# Fitting a two-helix minibinder to L-rhamnose mutarotase

The chemical problem at this site is to cover a mixed surface: strands that expose both greasy and polar side chains, bordered by loops with backbone groups available for hydrogen bonding. The target is L-rhamnose mutarotase from Rhodobacterales, and the binder has 69 residues. All structures and binding effects here are computed, and none has been measured.

Target sequence: MTRHLMATRILPSHVQEYLAMHRAPDPAVGPALLAHGHADYRLHLLGGYAIASFDYLGSDLDADRARLRALPELADWMACTKACQAPLSEAPNAPVWSPLQQIYPLQGER

Starting binder: HALSLEEQIKQVFLMLLSLQEAMRRAAAIEAAGEGDEAIAEWTRQAQRFHQELADLLIEKLDEYDRRNQ

Modelled complex:
Amino acid sequence: MTRHLMATRILPSHVQEYLAMHRAPDPAVGPALLAHGHADYRLHLLGGYAIASFDYLGSDLDADRARLRALPELADWMACTKACQAPLSEAPNAPVWSPLQQIYPLQGER
Amino acid sequence: HALSLEEQIKQVFLMLLSLQEAMRRAAAIEAAGEGDEAIAEWTRQAQRFHQELADLLIEKLDEYDRRNQ
Repeated sequence: MTRHLMATRILPSHVQEYLAMHRAPDPAVGPALLAHGHADYRLHLLGGYAIASFDYLGSDLDADRARLRALPELADWMACTKACQAPLSEAPNAPVWSPLQQIYPLQGER
Repeated sequence: HALSLEEQIKQVFLMLLSLQEAMRRAAAIEAAGEGDEAIAEWTRQAQRFHQELADLLIEKLDEYDRRNQ
């Protein structure tokens, strides 16, 4: 069981909307995160960055994240939050959310 | 004078972002077949430092949550 960090940038024009959404989130959000292995999910907004942290309890994080993004009952929530977010990198095709841990396994590293 | 906890979190986070960009550039050099042993050694050391900063960020976020309950 490993604590994960992910981050995205919140567009300056959408910061207040993003905060308001999280003061009264869709009640299905928390249960869906947990059902897809995102335990003790915490979200911090700091200097225009949103930093998510959670304990991952599943076996395939990418698959669980894809299933979360595809839940029809969360489609509006996902679209509205995505509209507030931008990738950390300016590279073409950069993911909106970037992991902040284990960019590369340190196999054999002590 | 000492930084506030929020300022410490921001500094650790910004150090993480800067290091990730440098590691991404090194990975691009390696993928292009232009890397050498110095880049590989730097990358191994950077990966260790990155993990230390990530662990520190988690620790500071936990402290922040404890103070603001």

At the start, binder helix 1 lays Phe13 against target Ala7, Tyr49, Ile51 and Leu100. On helix 2, Leu57 and Ile58 cover target Leu5, while Asp62 and Asp65 form salt bridges with target Arg42. Each variant carries binder mutations and is compared with the working design, the best so far.

## Arginine in place of Lys10, isoleucine in place of Leu17

This pair is predicted to strengthen binding and becomes the working design. Position 10 still touches target Leu46, position 17 still meets target Tyr49, and binder Arg24 gains contact with target Ala91. Branched isoleucine may fit the aromatic ring better, but neither mutation is tested alone.

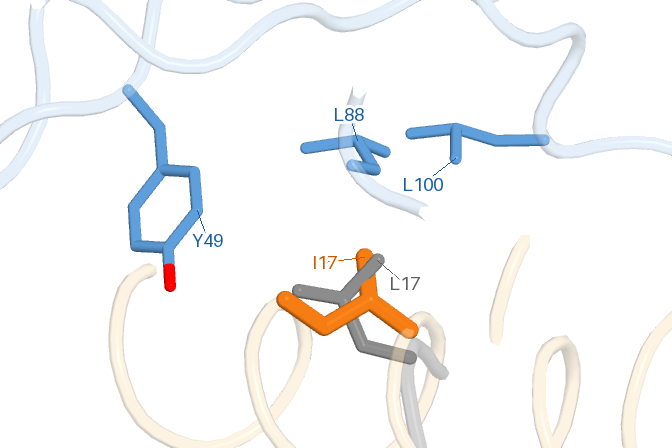
Isoleucine (orange) in place of Leu17 (gray), with target Tyr49, Leu88 and Leu100 (blue). Each close-up shows one of several predicted models, with close polar atoms joined by dashes; the text counts only contacts that most of the models share.

## Glutamate in place of Leu57, arginine in place of Asp65

These mutations are expected to hurt badly, leaving no reliable bound arrangement. Leu57 covers target Leu5, an awkward neighbor for a charge. Asp65 pairs with target Arg42 and hydrogen-bonds to target His44, so arginine there would probably turn attraction into repulsion.

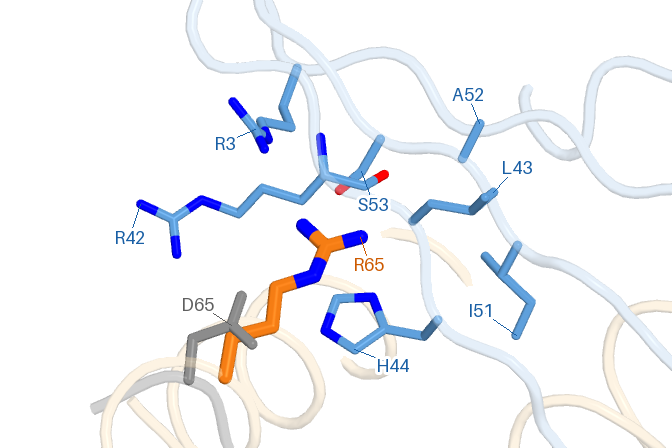
Arginine in place of Asp65, overlaid on the earlier pose near target Arg42 and His44.

## Isoleucine in place of Leu16, alanine in place of Ile58

Binding is predicted to weaken sharply, and the binder's placement becomes uncertain. Leu16 normally touches target Leu100, and Ile58 rests on target Arg3 and Leu5. Alanine may be too short to cover that strand, though the pair cannot establish this.

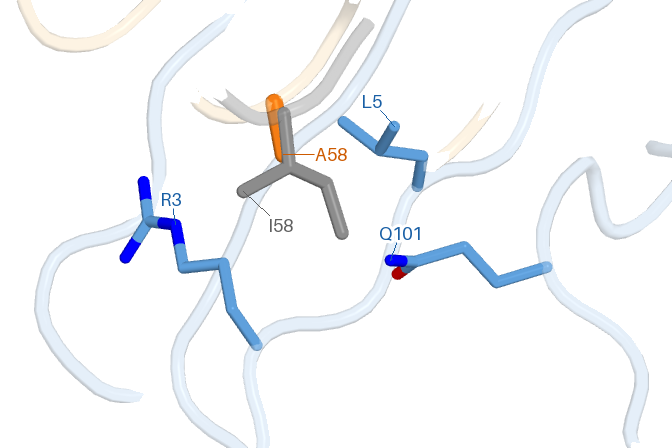
Alanine in place of Ile58, with target Arg3, Leu5 and Gln101.

## Tyrosine in place of Arg10, leucine in place of Arg24

Predicted binding is essentially unchanged, so the working design stays. Tyrosine keeps target Leu46 and adds Tyr49, while Leu24 lacks arginine's reach to target Ala91. The gain and loss may cancel, or both may matter little.

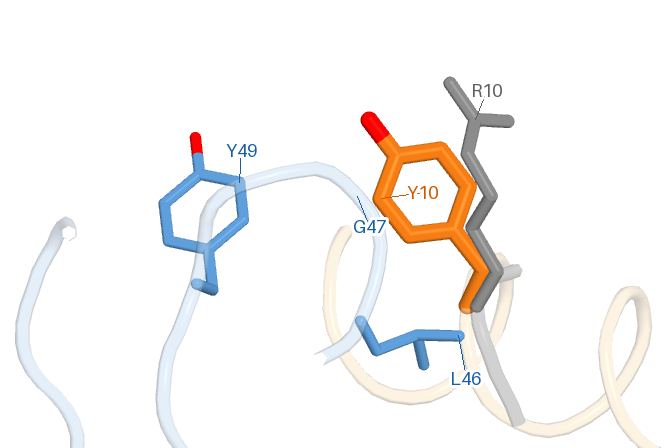
Tyrosine in place of Arg10, with target Leu46, Gly47 and Tyr49.

## Histidine in place of Phe13, valine in place of Leu16

This variant is expected to hurt severely and has no dependable docking position. Phe13 sits among target Ala7, Leu46, Tyr49, Ile51 and Leu100, which offer polar histidine little compensation for losing water. Valine may also fall short of target Leu100.

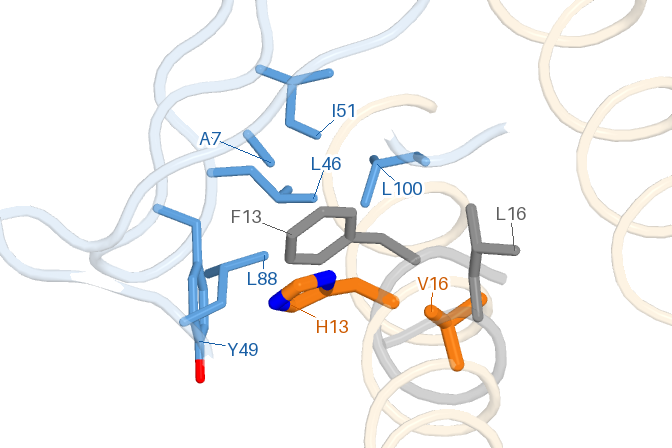
Histidine in place of Phe13 and valine in place of Leu16, overlaid on the earlier pose near target Tyr49, Ile51 and Leu100.

## Methionine in place of both Phe13 and Ile58

The two methionines are expected to help, and both carry forward. Met13 keeps target Tyr49, Ile51 and Leu100 but gives up Ala7 and Leu46. Met58 retains target Arg3 and Leu5. Binder Ile17, Leu61 and Tyr64 gain target Leu88, Ile51 and Leu46 respectively, while Arg10 leaves Leu46. Flexible, nonpolar side chains may let both helices settle more snugly.

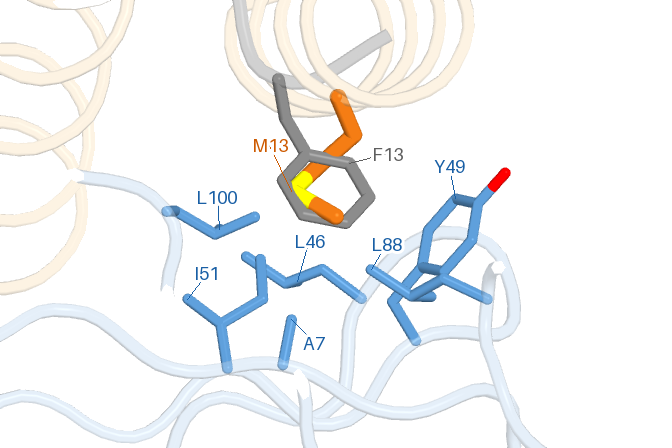
Methionine in place of Phe13, with target Ala7, Tyr49, Ile51 and Leu100.

## Phenylalanine in place of Leu16, leucine in place of Ile17

A large loss of binding is predicted, with no well-defined complex. Phenylalanine may crowd target Leu100, and leucine could disturb the fit of Ile17 against target Tyr49 and Leu88.

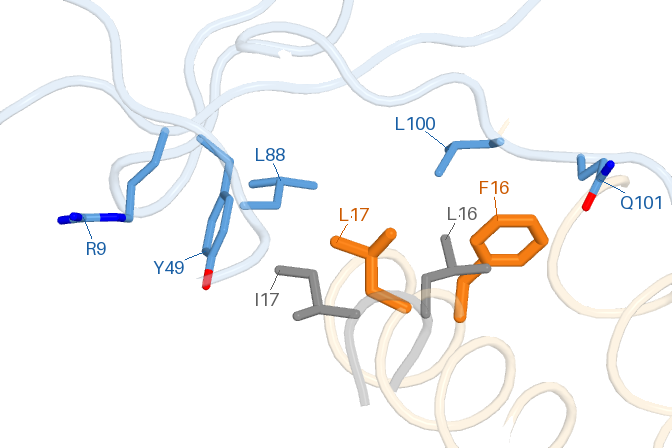
Phenylalanine in place of Leu16 and leucine in place of Ile17, with target Tyr49, Leu88 and Leu100.

## Proline in place of Ile17, phenylalanine in place of Asp65

Together these are expected to hurt greatly, and the model cannot place the binder with confidence. Proline probably distorts helix 1 where it meets target Tyr49 and Leu88. Phenylalanine cannot reproduce aspartate's polar bonds to target Arg42 and His44.

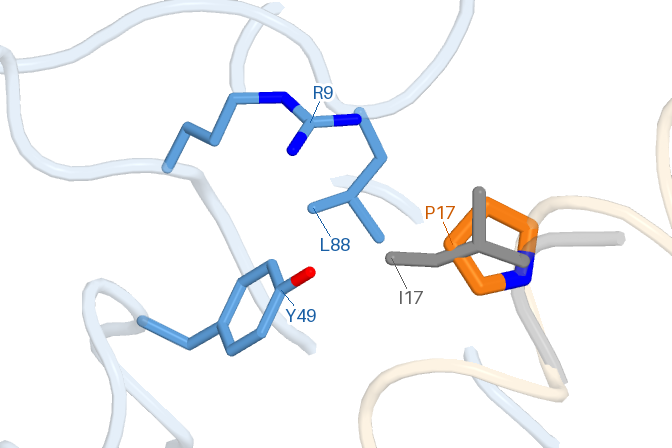
Proline in place of Ile17, overlaid on the earlier pose near target Tyr49 and Leu88.

## Leucine in place of both Ile9 and Ile17

These conservative swaps are predicted to weaken binding drastically, leaving the pose unresolved. Ile9 touches target Leu46, and Ile17 touches target Tyr49 and Leu88. Restoring Leu17 has now accompanied two large losses, which suggests that branching matters. The starting design accommodates Leu17, however, so any preference probably depends on neighbors such as Met13.

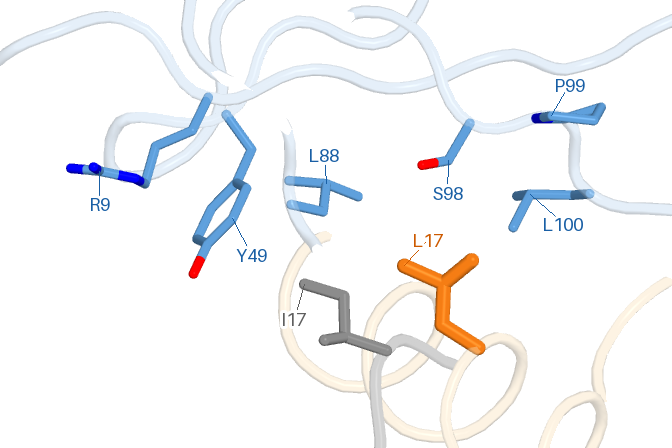
Leucine in place of Ile17, with target Tyr49, Leu88 and Leu100.

## Arginine in place of Glu41, leucine in place of His50

Stronger binding is predicted, and this becomes the working design. Neither residue at 41 makes lasting contact with the target. His50 touches target Leu100 and Gln101, whereas leucine keeps only Gln101. Binder Thr43 gains target Leu106, and Gln47 gains target Ile103. Leucine may seat helix 2 better along this loop, though the charge reversal could also contribute.

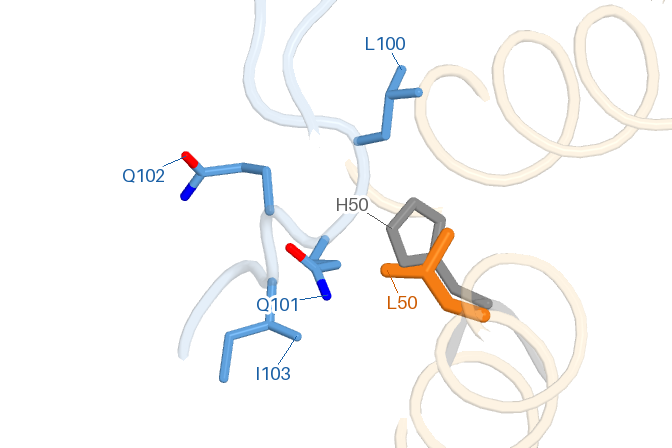
Leucine in place of His50, with target Leu100, Gln101, Gln102 and Ile103.

## Lysine in place of Arg24, proline in place of Ala40

This combination is expected to hurt. Arg24 lies against target Ala91 and Tyr104, but lysine only grazes target Ser89. Proline drops alanine's faint contact with target Leu106 and may strain helix 2. Nearby contacts reshuffle, and binder Glu6 loses its hydrogen bond to the backbone of target Gly47.

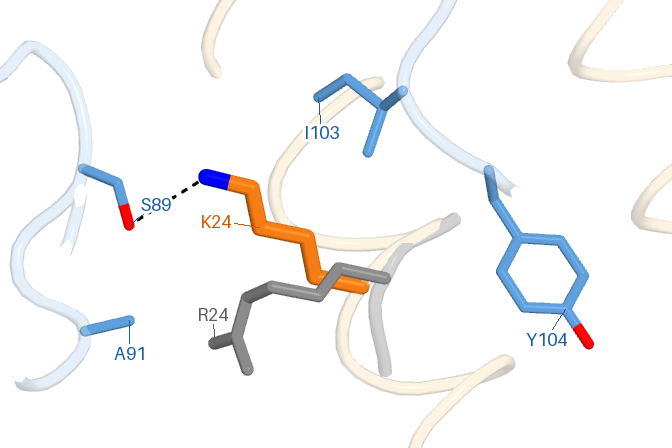
Lysine in place of Arg24, with target Ser89, Ala91 and Tyr104.

## Phenylalanine in place of Glu6, tryptophan in place of Tyr64

With these aromatics, binding is predicted to weaken greatly and no trustworthy pose emerges. Both original residues lean on target Leu46, so larger rings may crowd it. Phenylalanine also lacks glutamate's ability to hydrogen-bond to target Gly47.

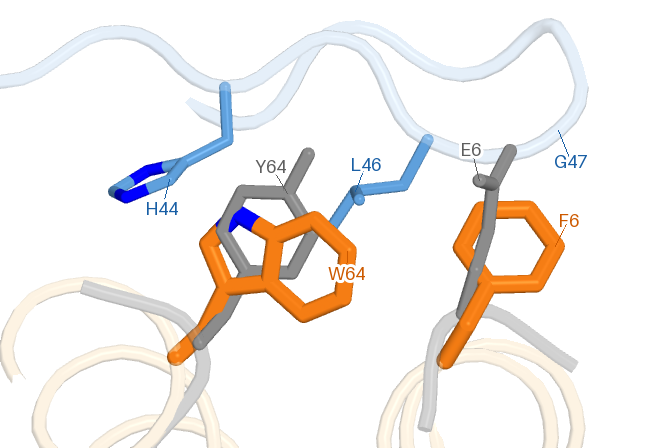
Phenylalanine in place of Glu6 and tryptophan in place of Tyr64, with target His44, Leu46 and Gly47.

## Leucine in place of Arg10, valine in place of Thr43

These are expected to make little difference and are not kept. Position 10 trades target Gly47 for Tyr49, and position 43 leaves target Leu106. Among other shifts, binder Glu6 loses its backbone hydrogen bond while Gln47 gains one to target Gln101, possibly an even exchange.

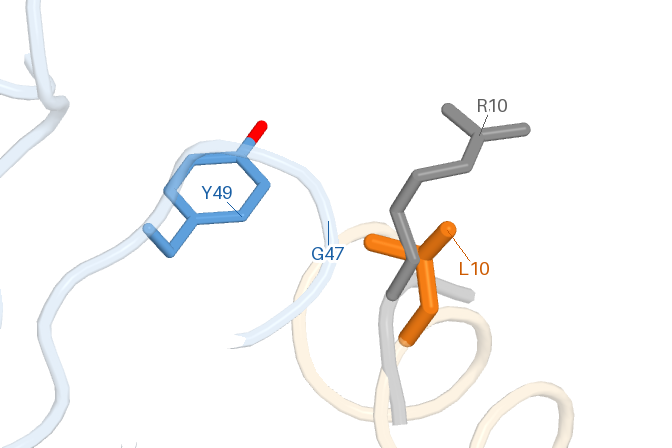
Leucine in place of Arg10, with target Gly47 and Tyr49.

## Isoleucine in place of Leu16, arginine in place of Ile29

This variant is predicted to strengthen binding and takes over as the working design. Ile16 keeps target Leu100, and position 29 stays off the interface. Binder Gln20 and Arg24 gain target Ile103, and Gln47 bonds to the backbone of target Gln101, while contacts with target Ala91, Tyr104 and Leu106 fade. The previous variant shows similar shifts, so they do not fully explain the gain. Since Ile16 is tolerated here, Ala58 looks the likelier cause of the loss when those two were paired.

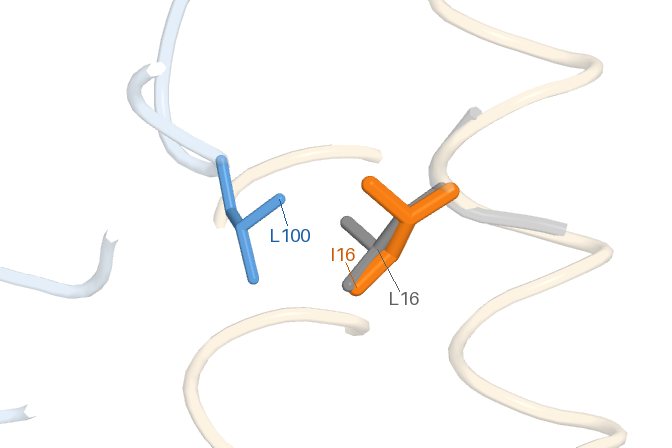
Isoleucine in place of Leu16, with target Leu100.

## Lysine in place of Glu6, phenylalanine in place of Gln20

The pair is expected to hurt heavily, with no convincing bound position. Gln20 hydrogen-bonds to the backbone of target Pro99, Leu100 and Gln102, which a phenyl ring cannot do. Lysine probably also forfeits glutamate's bond to target Gly47.

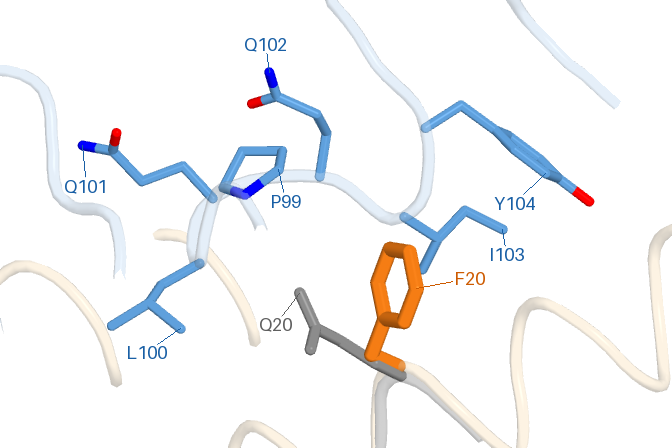
Phenylalanine in place of Gln20, overlaid on the earlier pose near target Pro99, Leu100 and Gln102.

## Valine in place of Ile16, methionine in place of Leu50

Much weaker binding is predicted. Both new residues merely brush target Leu100, and position 50 leaves target Gln101 and Gln102. Binder Gln20 and Gln47 each lose a backbone hydrogen bond, and Arg24 leaves target Ile103. Poorer nonpolar packing seems to loosen the polar grip on this loop.

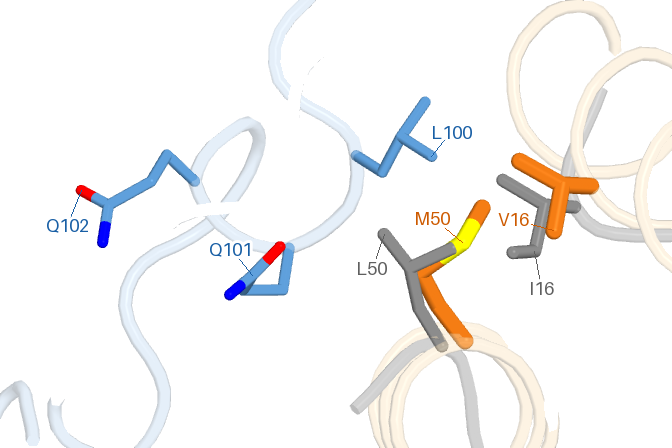
Valine in place of Ile16 and methionine in place of Leu50, with target Leu100, Gln101 and Gln102.

## Tyrosine in place of Arg10, glutamate in place of Asp65

These mutations are predicted to weaken binding. Tyrosine keeps target Gly47 and adds Tyr49, but binder Glu6 loses its backbone bond. Glu65 makes only glancing contact with target Arg42 and His44, where aspartate forms a salt bridge and a hydrogen bond. Tyr10 appeared earlier in a neutral variant, so glutamate's extra length is the stronger suspect.

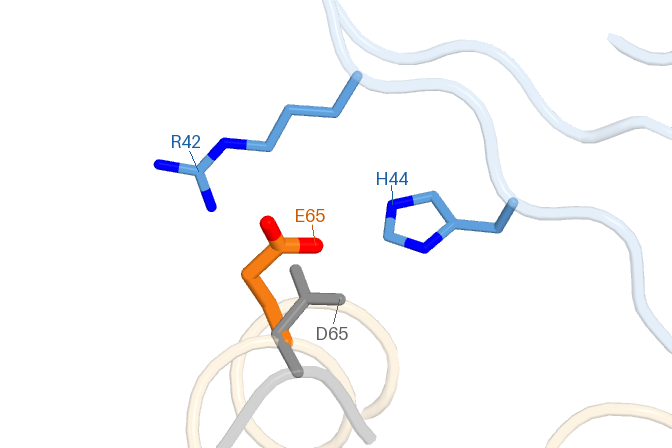
Glutamate in place of Asp65, with target Arg42 and His44.

## What this target wants from a binder

The best design is the variant that introduces Arg29. It carries Arg10, Met13, Ile16, Ile17, Arg29, Arg41, Leu50 and Met58, has a confidently modelled interface, and is predicted to bind far more strongly than the start.

Final binder: HALSLEEQIRQVMLMIISLQEAMRRAAAREAAGEGDEAIARWTRQAQRFLQELADLLMEKLDEYDRRNQ

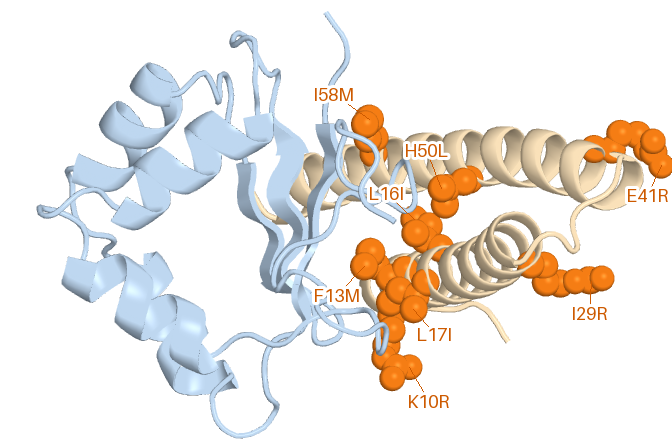
The final complex, with the target pale blue, the binder pale orange and the mutated side chains as orange spheres.

The predictions favor medium-sized nonpolar side chains in the center, although paired mutations leave individual contributions uncertain. Binder Met13, Ile16 and Ile17 cover the patch formed by target Tyr49, Ile51, Leu88 and Leu100. Leu57, Met58 and Leu61 cover the strands around target Leu5 and Ile51, and Leu50 supports the loop at target Gln101.

Around that center, they favor precisely placed polar groups: binder Glu6, Gln20 and Gln47 for the target's loop backbones, Asp62 for target Arg42, and the short Asp65 for both Arg42 and His44. Position 10 appears tolerant. The changes to avoid are polar or much smaller residues in the center, proline within the helices, aromatic rings in place of the hydrogen-bonding side chains, and positive charge facing target Arg42.